A nanobody against a halobacterial STAS/SEC14 domain

The nanobody covered two helical stretches and their adjoining loops on a STAS/SEC14 domain-containing protein from Halobacteria. This surface was rich in acidic side chains, with leucine, alanine and glycine between them. All structures and binding effects described here were computed, and none was measured.

Target sequence: MSTRTTQTESVDGVPVECTAHDAFRVWDLRAWGGDVETLTAINEAWLDHHDEPGVVGTISVFPTDVIVDGELQSFISEGWNEAGEAAGLQYLAIVGSGLASRAVKQQMTVPDLTVEVFREVEPAVEWLDEQTA

Starting nanobody: QVQLVETGGGLVQAGGSLRLSCAASGNLSSIKIMGWFRQAPGKQRELVAAITRNGRTKYADSVKGRFTISRDNTKGSVYLQMNSLKPEDTAVYYCAAGTFGFSERFVDYWGRGTQVTVSS

Folding the sequences together gives this model.
């Protein structure tokens, strides 16, 4: 049984990993400690990887041990709206089980963006595969 | 560091045209989005137009069809062609640059601003 080759790379200067698929990227934020400066750097790196033709989706894996209060929720959603609009993002999967994941979903305003929340990465990958097939 | 310098502002009669220019200098490698904000007296500063490095544009509803943003990636320059000007367009116009976002909260660099005055 052959498996599709995907590549997981550490992103320079930030505590995240990015796994490339044909039409989307998986961003593993579980090592992110919740600080705004690091999130700003993550958003910059994200746009660099999503400004490519044919990359239309992203999966963001939320850390489980970070407290996301209302101010941080706003920073996350506003930053993702800005970067997503700049990239022309079409699909966002948020992987996480907390209220913050649902709150961020509700605040997404990128035109023509479809947003879904998942508890685990594998269903999110399957969803993106279906949307981009 | 990035410095932004606006030119081209001035006084013009309603129905006229102006072209604003913004020259960027310094380390431009991280700049993804450039554009223009404006602020009229007593009002909040508002987005006018933005353009990404790959040419994706956004305009305020109030200027669509009248204003055109463009950029010269080679020079790091951004231009705003303003046609069919109205007295309501009177404001200080600021060049701005961002690394991933362009709402006022996420703009990383601002110019000093240039006055545009549209008389009736």
């Amino acid at each position: 049984m052959s498996t599709r080759t995907t590549q997981t790379e550490s992103v320079d200067g930030v505590p995240v990993e990015c796994t490339a698929h044909d039409a989307f990227r998986v961003w593993d934020l579980r090592a992110w400690g919740g600080d705004v400066e690091t999130l700003t750097a993550i958003n910059e790196a994200w746009l660099d990887h999503h400004d490519e033709p044919g990359v239309v989706g992203t999966i963001s894996v939320f850390p489980t041990d970070v407290i996301v209060d209302g101010e941080l929720q706003s920073f996350i959603s506003e930053g993702w709206n800005e970067a997503g609009e700049a990239a022309g993002l079409q699909y966002l999967a948020i992987v996480g089980s907390g209220l913050a994941s649902r709150a961020v979903k509700q605040q997404m305003t990128v035109p023509d963006l479809t947003v879904e929340v998942f508890r685990e990465v594998e269903p999110a990958v399957e969803w993106l595969d279906e949307q981009t097939a | 560091q990035v410095q932004l310098v606006e030119t081209g502002g001035g006084l013009v009669q309603a129905g006229g045209s102006l072209r604003l220019s913004c020259a960027a200098s310094g380390n431009l490698s991280s700049i993804k989005i450039m554009g223009w904000f404006r602020q009229a007296p007593g009002k909040q500063r508002e987005l006018v137009a933005a353009i990404t490095r790959n040419g994706r544009t956004k305009y305020a509803d109030s200027v669509k069809g009248r204003f055109t943003i463009s950029r010269d990636n080679t020079k790091g320059s951004v231009y705003l062609q303003m046609n069919s000007l109205k007295p309501e367009d009177t404001a200080v116009y600021y060049c701005a640059a961002g690394t991933f976002g362009f709402s006022e909260r996420f703009v990383d660099y601002w110019g000093r601003g240039t006055q545009v005055t549209v008389s009736s």

Residues are numbered sequentially along each chain, without an antibody numbering scheme. In the starting model, the binder's CDR1 lay against target L47 and D48, while CDR2 reached target D51 and E85 through G88. CDR3 spanned both helices, from target T40 to L47 on one and F75 to E82 on the other. Each candidate carried substitutions in the binder and was compared with the current lead, initially this starting design.

N54→A, in CDR2, gave a predicted gain. The asparagine had hydrogen-bonded to target D51; the alanine packed against that residue and bonded to it through the backbone. Nearby, binder T52 and R53 gained hydrogen bonds to D51, and R53 formed a salt bridge with target D48. The smaller side chain probably let the loop settle closer. This candidate became the current lead.

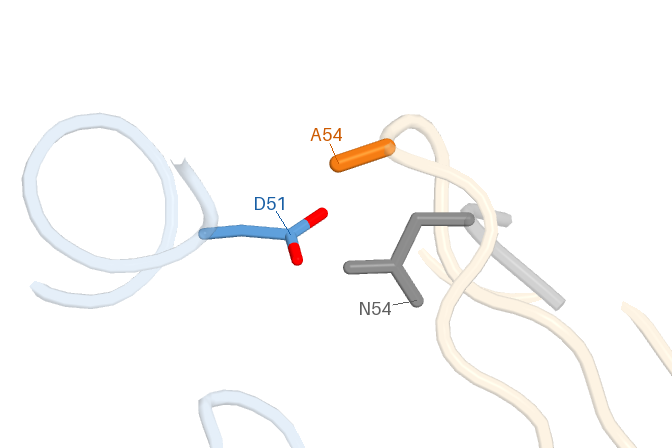
N54→A beside target D51, with the old side chain in gray, the new one in orange and target residues in blue. Each close-up shows one of several predicted models, with close polar atoms joined by dashes; the text follows the consensus of the predictions, so the two can differ.

R56→S, also in CDR2, caused a large predicted loss. The arginine had rested on target A87 and G88, at the end of a helix, and with serine the binder could not be placed reliably. Serine may have been too short to cover that spot.

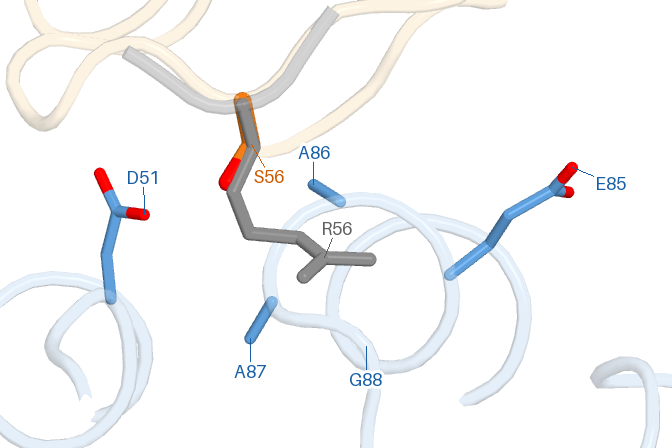
R56→S near target D51 and E85 through G88.

With S103→Y in CDR3, the modelled interface deteriorated sharply. Serine had held target E82 through both its backbone and its hydroxyl, whereas the variant had no dependable binding mode. Tyrosine carries its hydroxyl much farther out, on a bulky ring, and probably could not reproduce that close grip.

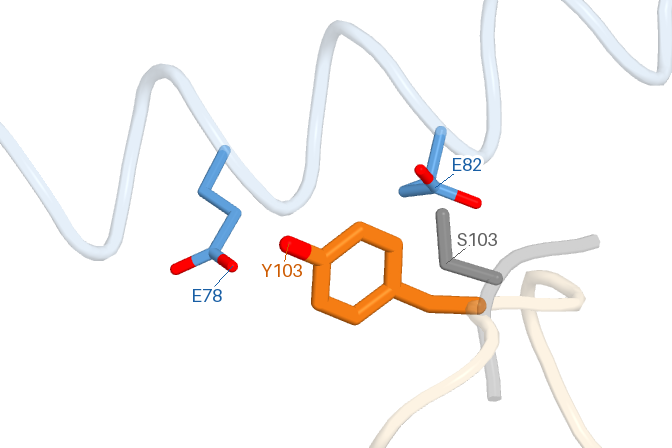
S103→Y overlaid on the earlier design's pose, with target E78 and E82.

The next candidate paired R53→T in CDR2 with F106→I in CDR3, for a large predicted loss. R53 had supplied the salt bridge to target D48, and F106 had packed against target E78 and E82. A charge and an aromatic face disappeared together, so the uncertain placement that followed could not be blamed on either alone.

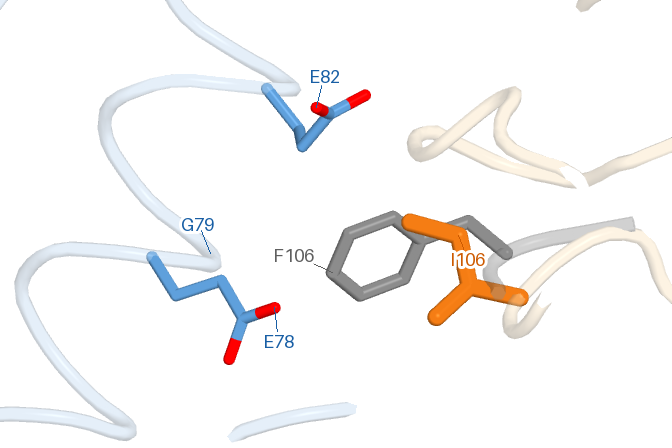
F106→I overlaid on the earlier design's pose, with target E78, G79 and E82.

F102→W, in CDR3, left the modelled interface about as good as before. Tryptophan kept the backbone hydrogen bond to target E82 and the packing on A86, and also touched target E85. There was apparently room for a larger ring but little reward for it, and the current lead kept phenylalanine.

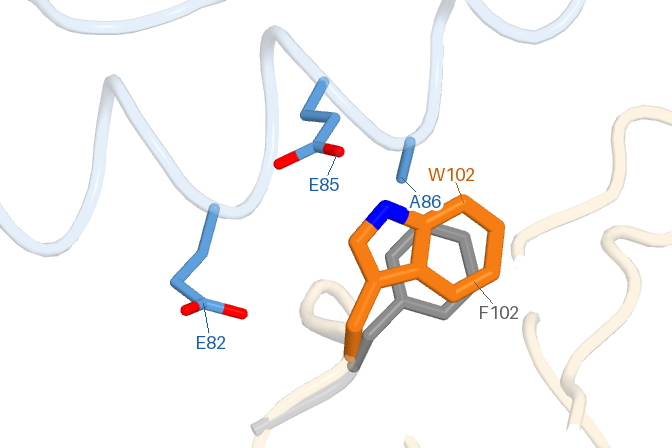
F102→W beside target E82, E85 and A86.

A large predicted loss followed R56→V. Where arginine had lain across target A87 and G88, valine yielded no trustworthy arrangement of the complex. A short hydrophobic side chain served no better than a short polar one, suggesting a need for reach, positive charge or both.

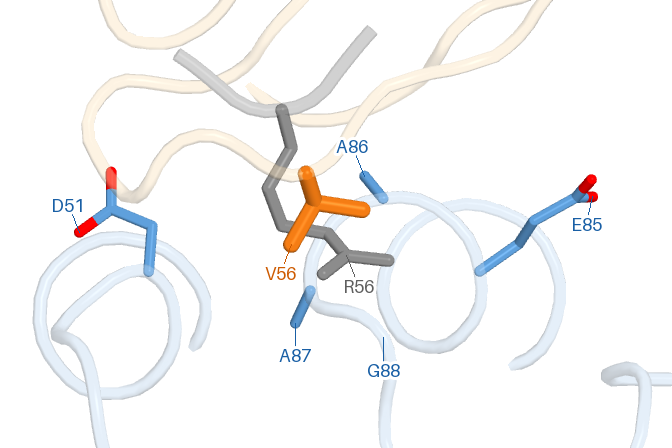
R56→V near target D51 and E85 through G88.

Combining R56→N with R105→E in CDR3 made the modelled interface deteriorate severely. The binder no longer docked convincingly once it lacked both the arginine on target A87 and G88 and the one salt-bridged to target E78. A glutamate facing E78 would be expected to repel it, although replacing R56 might have been enough to explain the result.

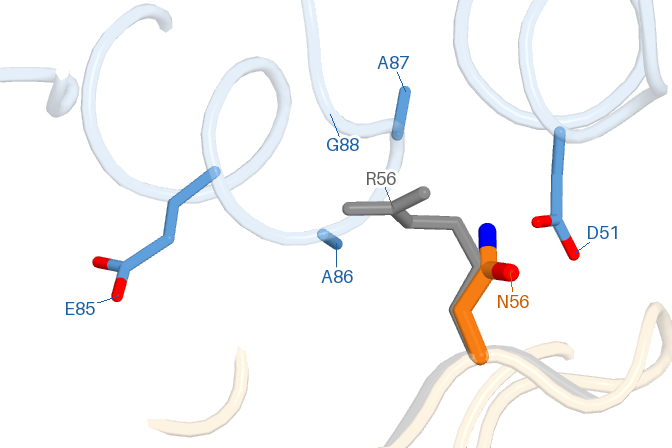
R56→N overlaid on the earlier design's pose, with target D51 and E85 through G88.

F102→T brought a large predicted loss. Phenylalanine had packed on target A86 and bonded to E82 through its backbone; with threonine, the binder's position became uncertain. Since tryptophan had been tolerated, a broad ring probably helped seat this part of CDR3 in a way a small branched residue could not.

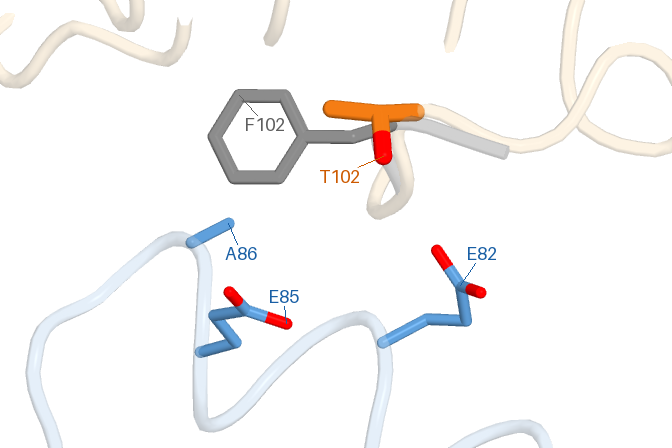
F102→T beside target E82, E85 and A86.

The modelled interface improved with R105→K. Lysine packed against target E78 and formed a salt bridge with it, just as arginine had. The positive charge still suited its acidic partner, but the contacts did not explain the advantage. The substitution joined A54 in the current lead.

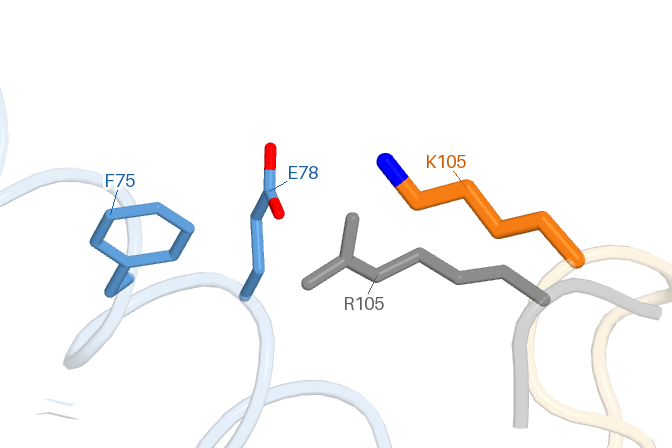
R105→K beside target F75 and E78.

Together, F102→H and S103→I produced a large predicted loss. Both original residues had hydrogen-bonded to target E82, and the variant found no convincing fit. Isoleucine removed the serine hydroxyl and added bulk, while histidine offered a smaller, more polar ring. Either could have disturbed the loop.

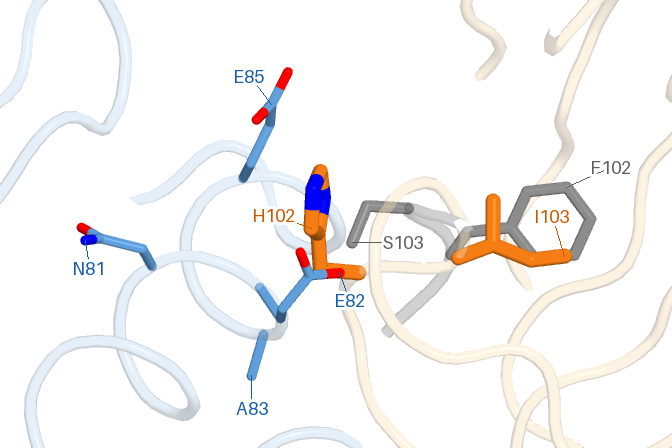
F102→H and S103→I overlaid on the earlier design's pose, with target N81, E82, A83 and E85.

With T52→K in CDR2, the modelled interface deteriorated badly. Threonine had sat against target D51 and A86, hydrogen-bonding to the aspartate, and lysine left the complex without a reliable geometry. Despite its complementary charge, it was probably too long for this space.

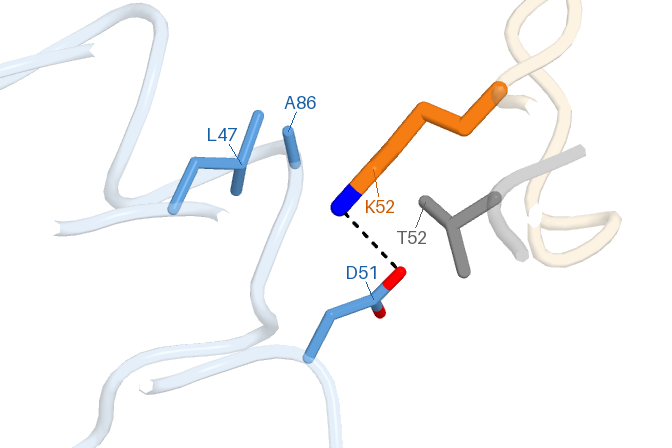
T52→K among target L47, D51 and A86.

K32→R in CDR1 and F100→Y in CDR3 jointly gave a predicted gain. Arginine retained lysine's packing on target L47 and D48 and its salt bridge to D48, adding packing on target E44 and a hydrogen bond to that residue's backbone. Tyrosine kept the ring's contacts with target T40, N43, E44, L47, G79 and A83. Its new hydrogen bond to A83 ran from backbone to backbone and did not involve the hydroxyl. The two contributions could not be separated, and both substitutions entered the current lead.

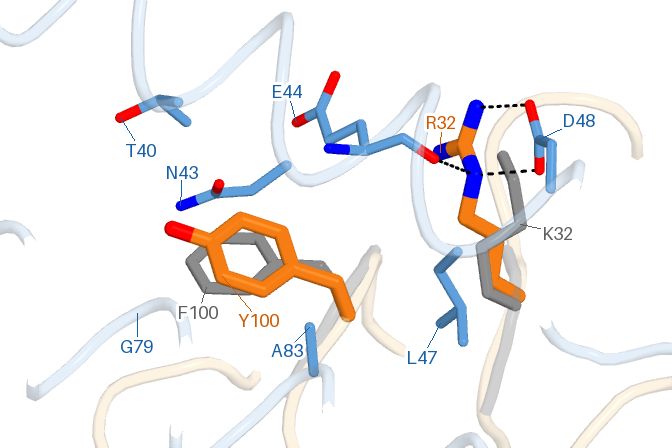
K32→R and F100→Y with target T40, N43, E44, L47, D48, G79 and A83.

T99→N with G101→T, on either side of binder Y100, led to a large predicted loss. T99 had packed on target E44, while G101 only grazed target E82. The variant could not be positioned with confidence. Glycine may have allowed a backbone shape or close approach that threonine could not, though neither substitution was tested alone.

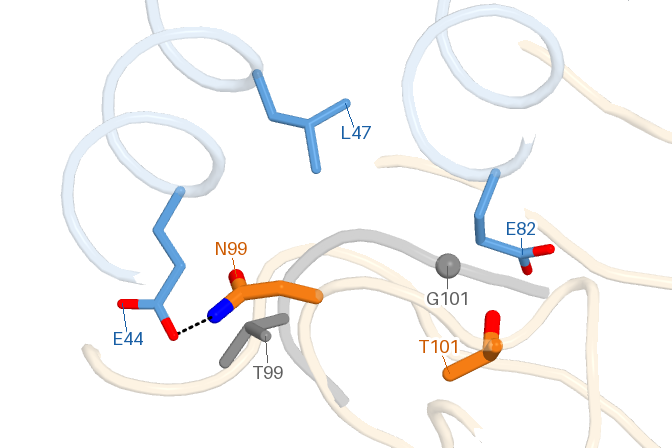
T99→N and G101→T near target E44, L47 and E82.

The modelled interface deteriorated steeply under R53→H and F102→V, with no credible complex emerging. Histidine, shorter and usually neutral, was unlikely to replace the salt bridge to target D48. Valine lacked the ring that had by then been resting on target E85 and A86. That fitted the threonine result at position 102, without isolating the cause.

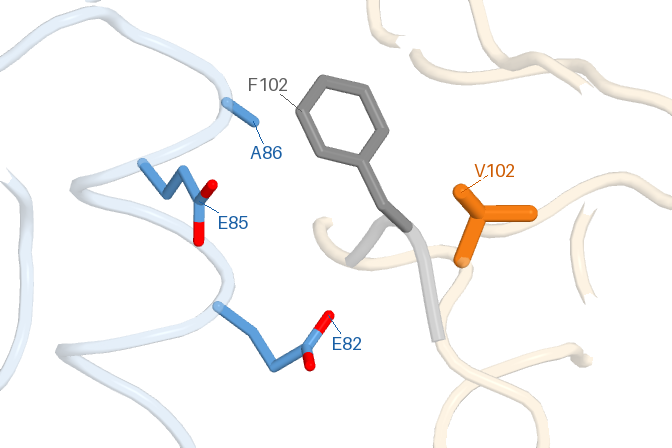
F102→V beside target E82, E85 and A86.

Another candidate coupled T52→K with K58→R in CDR2, and the predicted loss was large. T52 had bonded to target D51 and K58 had formed a salt bridge with target E85, but the variant's placement was unresolved. Because T52→K had been so damaging alone, this said little about arginine at position 58.

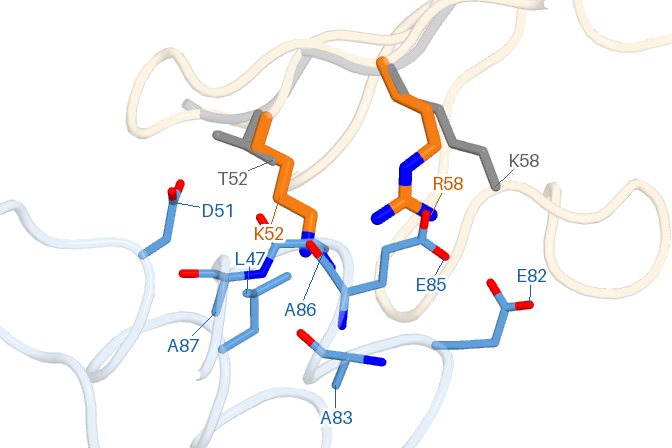
T52→K and K58→R overlaid on the earlier design's pose, with target L47, D51, E82, A83 and E85 through A87.

Y100→A resulted in a large predicted loss. Tyrosine had bridged both target helices, whereas alanine touched only target E44. The binder shifted, the backbone bond to target A83 disappeared, and binder F102 lost its packing on target E85 and A86. The ring at position 100, whether phenylalanine or tyrosine, therefore seemed to anchor the surrounding loop.

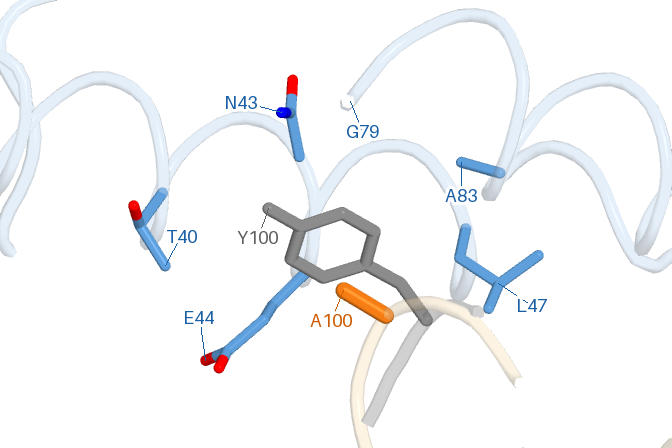
Y100→A with target T40, N43, E44, L47, G79 and A83.

R56→Y made the modelled interface deteriorate greatly. In the current lead, arginine packed on target A87 and G88 and hydrogen-bonded to the A87 backbone; tyrosine gave no well-defined docking. Bulk alone was apparently insufficient. A long, flexible, positive donor suits the exposed carbonyls at a helix end, which could explain why every replacement fared poorly.

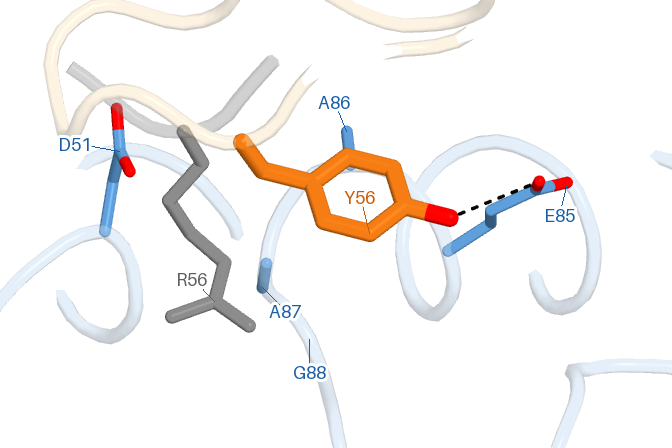
R56→Y near target D51 and E85 through G88.

The best design overall carried K32→R, N54→A, F100→Y and R105→K. It represented a large predicted gain over the start, with a confidently modelled interface.

Final nanobody: QVQLVETGGGLVQAGGSLRLSCAASGNLSSIRIMGWFRQAPGKQRELVAAITRAGRTKYADSVKGRFTISRDNTKGSVYLQMNSLKPEDTAVYYCAAGTYGFSEKFVDYWGRGTQVTVSS

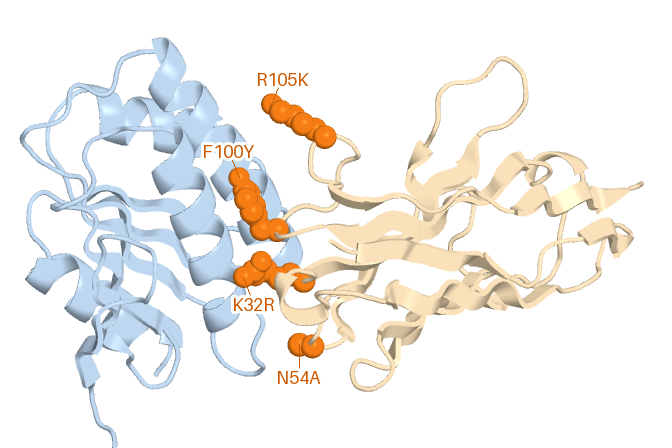
The final complex, with the target in pale blue, the binder in pale orange and side chains that differ from the start as orange spheres.

For this target, the predictions favored an aromatic anchor surrounded by well-placed positive charges. Binder position 100 needed a ring spanning the two helices, and position 102 did best with phenylalanine or tryptophan over target A86. Binder R32 and R53 paired with target D48, K58 with target E85, and K105 with target E78, where lysine was preferred to arginine. Position 56 called for arginine at the helix end. Close to the carboxylates, small residues were favored: binder T52 and A54 at target D51, and binder S103 at target E82.

The predictions argued against removing the rings at 100 or 102, replacing R56, or putting bulky residues at 52 or 103. Binder R53, T99, G101 and F106, and the positive charge at 105, also seemed worth keeping, though that evidence came only from paired substitutions. Even on this acidic surface, added positive charge was not favored where the side chain appeared to lack room.